Mutating a minibinder against a Tistrella effector binding domain protein

The target is the bacterial transcription activator effector binding domain-containing protein from Tistrella.

Target sequence: MTDIATPPPGFSRCRSGGFAVTGLAAIVSNDDPDAIGALWGRWFAERPLEGRPCAEAATFAVYDRYQGDHSAPFRLTIGRVLVPGLAVPDGLIRIDLAAADFLVLQTAGPQPAALAAGWARIWQTLPDRAFRADFDRWPDAEPDRADIHVELRA

Starting binder: VTEERRRKRRELLREAMRRVKEARRNGTPAAEGFAQIEELFERYEEEVDPELLRFLRQNVRYQLEPHEQ

A model of the two together, with the target as the first chain:
């Protein structure tokens, strides 16, 4: 367990074990939100993992390969945690996320505005981020809930 | 049938995004723009998956509304 000061209001601390996300990926930036929306649009329109058994009842948005801070390009991957042993379908990638400590911010309400507000708060208040791999978890059962997971520096 | 459903999903996505860009370019007030695009979503209500429609309604509304940074 990483020794972290008391989390800011609304955040909780958790350690996440390693897991893998398989999905659609693109290089995007926060300065071009249309590109982010386009990847989500492809995800829902193409349904590239339709019929594949998943180990989690959630969709993940993974942010990695940051070229700087949050204002620089990064890779966005939208995907699922598949049952182990399944092949990666053509056109998708698999990202193996290492075990790490995260600050978690639950967002709920009209989306994507609630998520966007959560990330804006993170950009303004959390200067010591790792910028290695962060993710949002979107539970299938709660479409207006998304839990932001921000990796802290070791 | 599966190819036809996939074609309709792509068609809806393309048209919704085109209309959002047009409404923003023309300065259409957000409520008016959303209402005009909602007519498109209603035509596809039985043609595509509910998840795609939810995403599009949410995304279109978000893109048309003013935002603070």
């Amino acid at each position: 367990m990483t020794d972290i000061a008391t989390p800011p209001p609304g955040f909780s601390r958790c350690r996440s074990g390693g897991f893998a996300v398989t999905g659609l990926a693109a290089i995007v930036s926060n300065d071009d939100p249309d590109a982010i929306g386009a990847l989500w649009g492809r995800w829902f329109a193409e349904r590239p993992l339709e019929g594949r058994p998943c180990a989690e009842a959630a969709t993940f948005a993974v942010y990695d390969r940051y070229q700087g801070d949050h204002s620089a390009p990064f890779r966005l991957t939208i995907g699922r945690v598949l049952v182990p042993g399944l092949a990666v379908p053509d056109g998708l990638i698999r990202i193996d996320l290492a075990a790490a400590d995260f600050l978690v911010l639950q967002t709920a309400g009209p989306q994507p505005a609630a998520l966007a507000a959560g990330w804006a708060r993170i950009w303004q208040t959390l200067p010591d981020r790792a910028f290695r791999a962060d993710f949002d978890r979107w539970p299938d059962a709660e479409p207006d809930r998304a839990d932001i997971h921000v990796e802290l520096r070791a | 049938v599966t190819e036809e459903r996939r074609r309709k999903r792509r068609e809806l996505l393309r048209e919704a995004m085109r209309r959002v860009k047009e409404a923003r370019r023309n300065g259409t007030p957000a409520a008016e723009g959303f209402a005009q695009i909602e007519e498109l979503f209603e035509r596809y209500e039985e043609e595509v998956d509910p998840e795609l429609l939810r995403f599009l309604r949410q995304n279109v509304r978000y893109q048309l509304e003013p935002h603070e940074q």

All structures and binding outcomes here are predictions from a modelled interface, not measurements.

1. Problem: Binder Q58, in helix 3, touches target Q111 and hydrogen-bonds to target D144. What does Q to Y at position 58 do? Solution: Computed binding goes down sharply, and the starting design stays. Y58 keeps the Q111 contact but loses the hydrogen bond. The likelier cost is a bulky ring that suits this spot poorly.

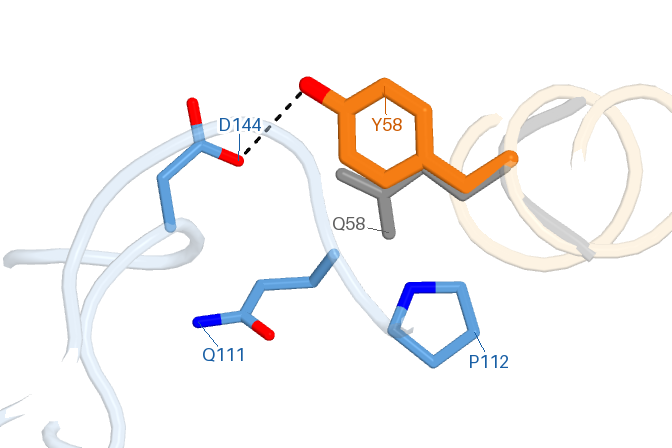
Q to Y at position 58 (old side chain gray, new orange) beside target Q111, P112 and D144 (blue). Dashes in these pictures mark polar contacts in a single prediction; a bond that most other predictions lack is treated as absent in the text.

2. Problem: Binder L13, in helix 1, rests against target G41 and A45. How does L to E at position 13 fare? Solution: Computed binding falls steeply, so leucine stays. The mutant has no reliable placement on the target, plausibly because burying a charge against these small, uncharged residues is costly.

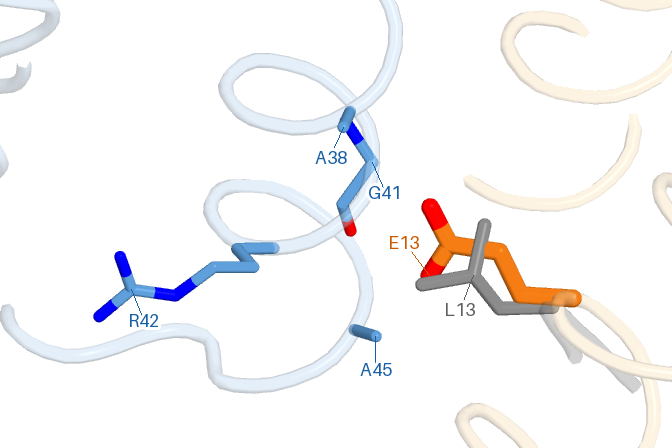
L to E at position 13, overlaid on the earlier pose, with target A38, G41, R42 and A45.

3. Problem: Binder F55, in helix 3, sits against target W40, G41 and F44. What follows from F to W at position 55? Solution: Computed binding holds level, and the mutation is not kept. W55 meets the same residues, suggesting that either ring can cover this aromatic patch.

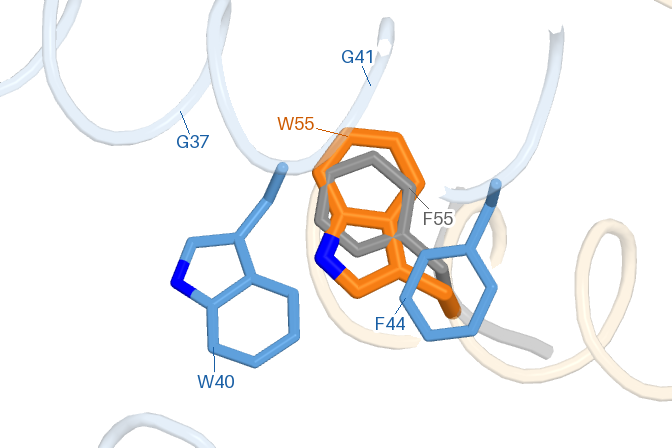
F to W at position 55, with target G37, W40, G41 and F44.

4. Problem: Binder R9, in helix 1, touches target A45 and the similarly charged R47, and hydrogen-bonds to the A45 backbone. What does R to Q at position 9 do? Solution: Computed binding goes up greatly, making this the best design so far. Q9 keeps the A45 interactions, while binder V1 and R6 now engage target E50. Neutral glutamine probably removes the repulsion from R47 while still donating the hydrogen bond.

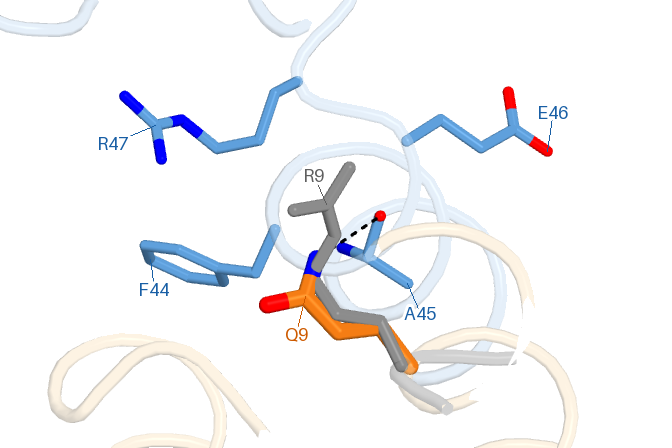
R to Q at position 9, with target F44, A45, E46 and R47.

5. Problem: In binder helix 1, R6 bonds to the target's E46 backbone and E50, and R24 pairs with target D34. Binder loop residue D49 pairs with target R47. What comes of R to K at position 6, R to E at position 24 and D to P at position 49? Solution: A large drop in computed binding rules the mutant out. No dependable complex emerges. Facing D34 with another acid and removing R47's partner may both hurt, but their effects cannot be separated.

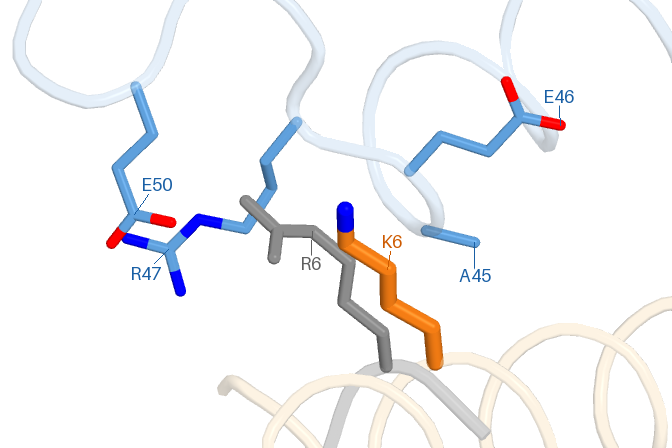
R to K at position 6, with target A45, E46, R47 and E50.

6. Problem: The binder's terminal V1 contacts target E50, Q58 meets target Q111 and D144, and V60 in helix 3 has no lasting target contact. How do V to I at position 1, Q to T at position 58 and V to S at position 60 fare? Solution: Computed binding is about unchanged, and none is kept. I1 holds E50 through its backbone, as valine does. T58 only grazes target Q111 and P112, and binder M17 reaches target A38. The D144 hydrogen bond may be dispensable.

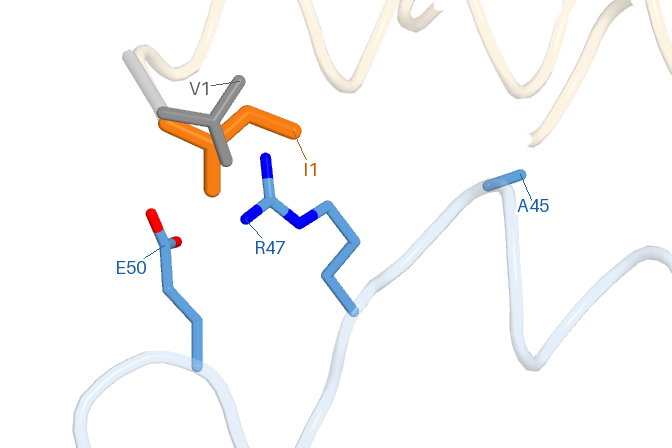
V to I at position 1, with target A45, R47 and E50.

7. Problem: Binder N59, in helix 3, just brushes target G37. What happens with N to Y at position 59? Solution: Computed binding hardly moves, so the mutant is set aside. Y59 lies against G37 and hydrogen-bonds to target D34, and binder M17 meets target A38. Binder Q58 loses its bond to target D144. The contacts do not clearly explain the flat result.

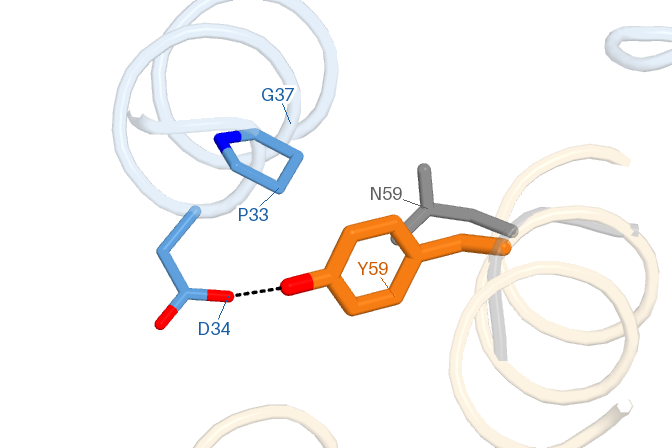
N to Y at position 59, with target P33, D34 and G37.

8. Problem: Binder Q58 touches target Q111 and bonds to target D144. What does Q to N at position 58 do? Solution: Computed binding stays about the same, and glutamine remains. The shorter amide skims target Q111 and P112 and misses D144. That bond therefore seems to matter little, which points to bulk as the trouble with tyrosine here.

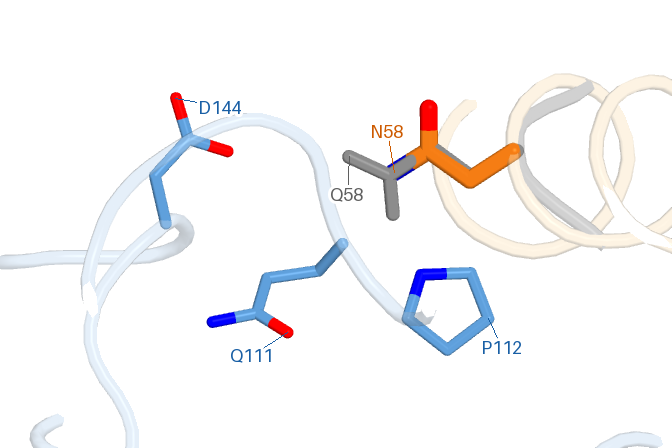
Q to N at position 58, with target Q111, P112 and D144.

9. Problem: Binder V1 contacts target E50. In binder helix 3, L52 leans on target F44 and A45, and Q63 grazes target D34. What results from V to K at position 1, L to I at position 52 and Q to H at position 63? Solution: Computed binding goes far down, and all are dropped. The bound arrangement becomes uncertain. Isoleucine, which branches near the backbone, may fit F44 poorly, though any of these mutations could be responsible.

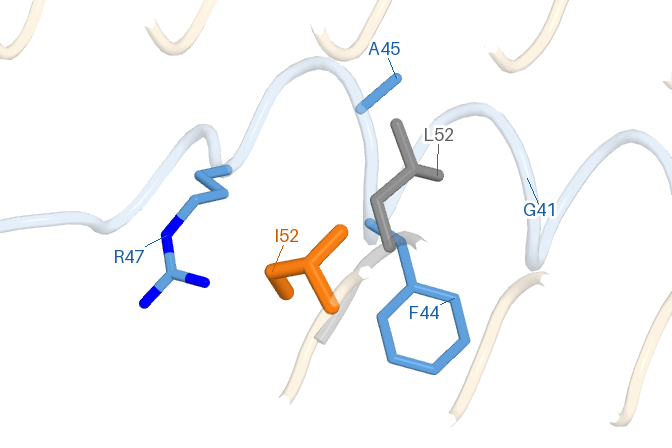
L to I at position 52, with target G41, F44, A45 and R47.

10. Problem: Binder R6 hydrogen-bonds to the target's E46 backbone and forms a salt bridge with target E50. How does R to L at position 6 fare? Solution: There is no real change in computed binding, and arginine stays. L6 rests against E46, while binder R10 gains a salt bridge to E46 that may offset the lost bonds.

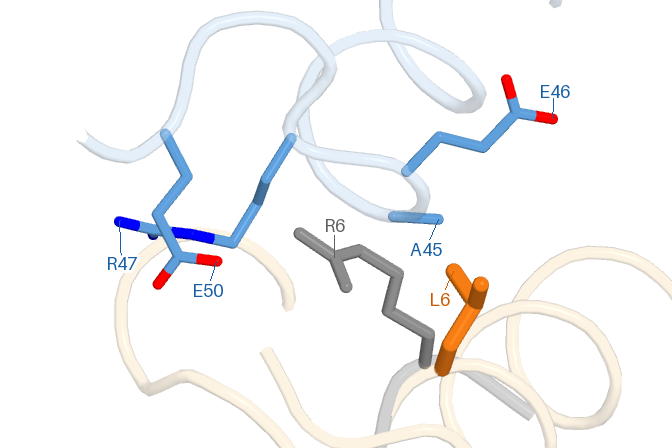
R to L at position 6, with target A45, E46, R47 and E50.

11. Problem: Binder L13 touches target G41 and R42, L52 touches target F44 and A45, and F55 covers target G37, W40, G41 and F44. What do L to M at position 13, L to F at position 52 and F to Y at position 55 do? Solution: Together they send computed binding down steeply and are discarded. M13 keeps only G41, F52 keeps its partners, and Y55 hydrogen-bonds to the G37 backbone. Crowding or a buried hydroxyl may be costly, but the contacts single out no cause.

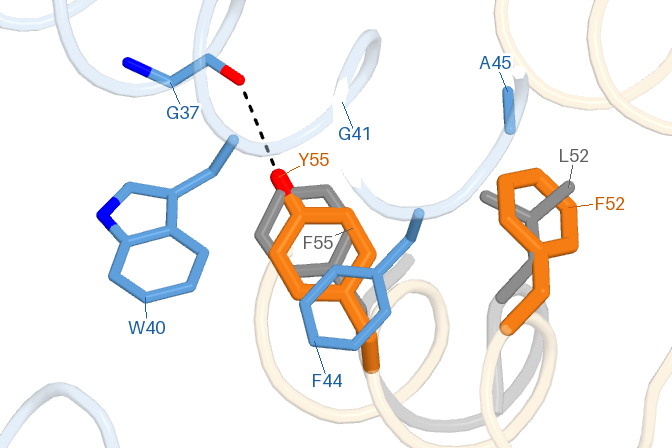
F to Y at position 55 and L to F at position 52, with target G37, W40, G41, F44 and A45.

12. Problem: Binder Y62, in helix 3, lies across target P112 and A113. What follows from Y to L at position 62? Solution: Computed binding goes down, so tyrosine stays. L62 reaches only P112, and binder Q58 loses its bond to target D144. A flat ring probably covers this proline and alanine surface better.

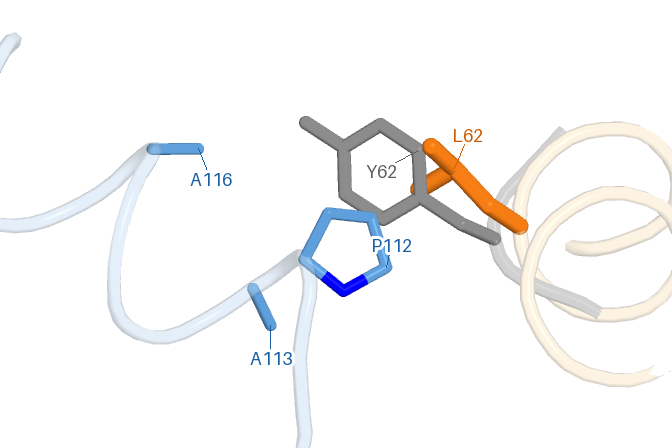
Y to L at position 62, with target P112, A113 and A116.

13. Problem: Binder R6 engages target E46 and E50, R54 in helix 3 touches target P143, and F55 covers the target patch around W40 and F44. How do R to T at position 6, R to H at position 54 and F to S at position 55 fare? Solution: Computed binding drops heavily, and none is kept. The mutant cannot be placed with confidence. Losing the F55 ring is a likely cause, since serine is small and polar, but that mutation is not tested alone.

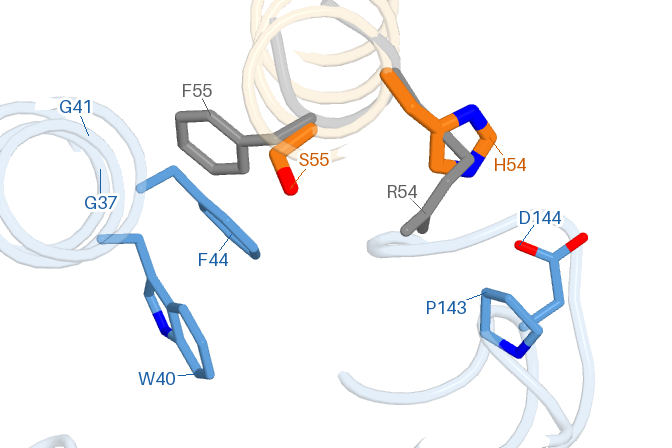
F to S at position 55 and R to H at position 54, overlaid on the earlier pose, with target W40, F44, P143 and D144.

14. Problem: Binder M17, in helix 1, has no steady partner, while binder N59 and Q63 skim target G37 and D34 respectively. What comes of M to F at position 17, N to Y at position 59 and Q to L at position 63? Solution: Computed binding goes up, and this becomes the best design so far. F17 meets target D34 and G37, and L63 meets target P33. Y59 touches target P33, G37 and P112, hydrogen-bonding to the P33 and G37 backbones. Binder R10 also pairs with target E46, and Y62 reaches target A116. Broader nonpolar coverage probably helps. Y59 alone makes no difference, so the gain seems to need at least one of its companions.

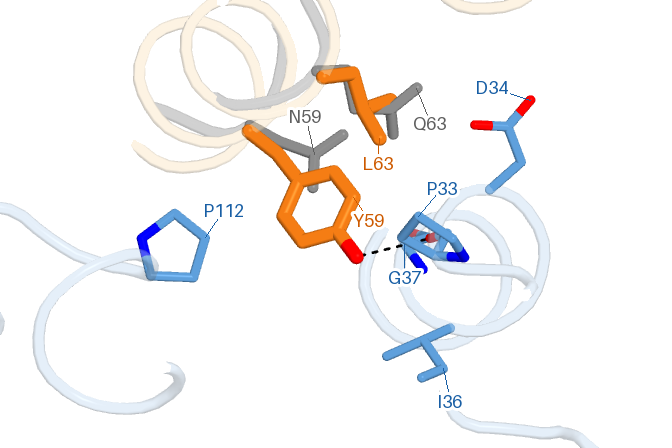
N to Y at position 59 and Q to L at position 63, with target P33, D34, I36, G37 and P112.

15. Problem: Binder V1 contacts target E50, L13 meets target G41 and R42, and Q58 meets target Q111 and D144. What do V to I at position 1, L to V at position 13 and Q to N at position 58 do? Solution: Computed binding holds steady, and they are not carried forward. I1 adds target R47, V13 keeps only G41, N58 grazes target Q111 and P112, and binder K21 reaches target D34. A smaller nonpolar residue at position 13 appears tolerable in this combination.

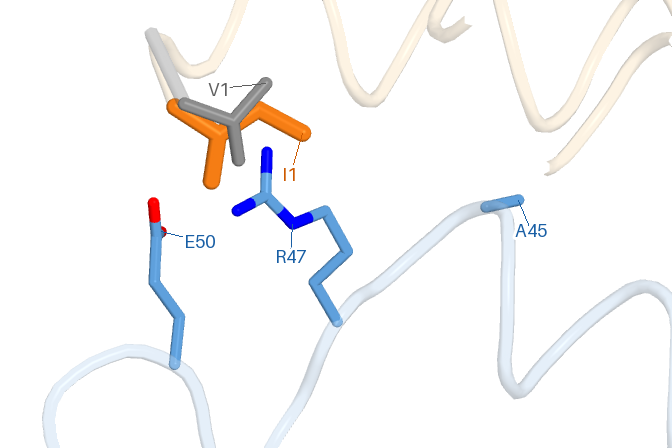
V to I at position 1, with target A45, R47 and E50.

16. Problem: Binder L13 rests against target G41 and R42. What happens with L to P at position 13? Solution: Computed binding goes down by a wide margin, and leucine stays. P13 scarcely reaches G41. Binder R6 loses target E46 and E50, although binder K21 and E51 gain target D34 and R47 respectively. Proline, lacking a backbone NH, probably distorts helix 1.

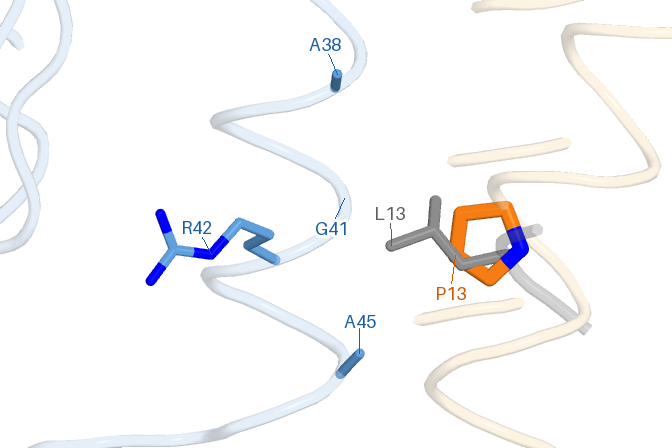
L to P at position 13, with target A38, G41, R42 and A45.

The best design overall is mutant 14, carrying Q9, F17, Y59 and L63. Its modelled interface is confident, and its computed binding is far above the starting binder's.

Final sequence: VTEERRRKQRELLREAFRRVKEARRNGTPAAEGFAQIEELFERYEEEVDPELLRFLRQYVRYLLEPHEQ

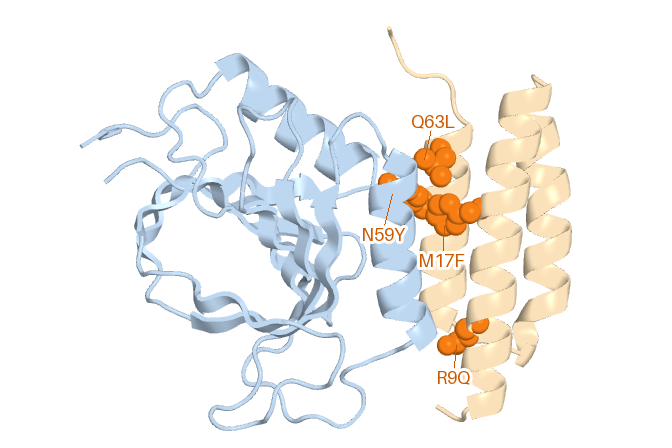
The final complex, with the target pale blue, the binder pale orange and the changed side chains as orange spheres.

The predictions favor a nonpolar core on the target helix around W40, G41 and F44. The binder supplies it with phenylalanine or tryptophan at 55, leucine at 52, and an aliphatic residue such as leucine at 13. They also favor tyrosine at binder position 62 over target P112 and A113, and binder F17, Y59 and L63 as a group around target P33, D34 and G37. Near target R47, binder position 9 does much better with a neutral hydrogen-bond donor than with arginine.

Binder positions 1, 6 and 58 allow some latitude, accepting isoleucine, leucine and small polar residues respectively. The salt bridges from binder R24 and D49 seem worth keeping, though neither is tested alone. In the binder, the predictions argue against glutamate or proline at 13, a bulky ring at 58, loss of the ring at 62 and probably at 55, and reshaping several core side chains at once.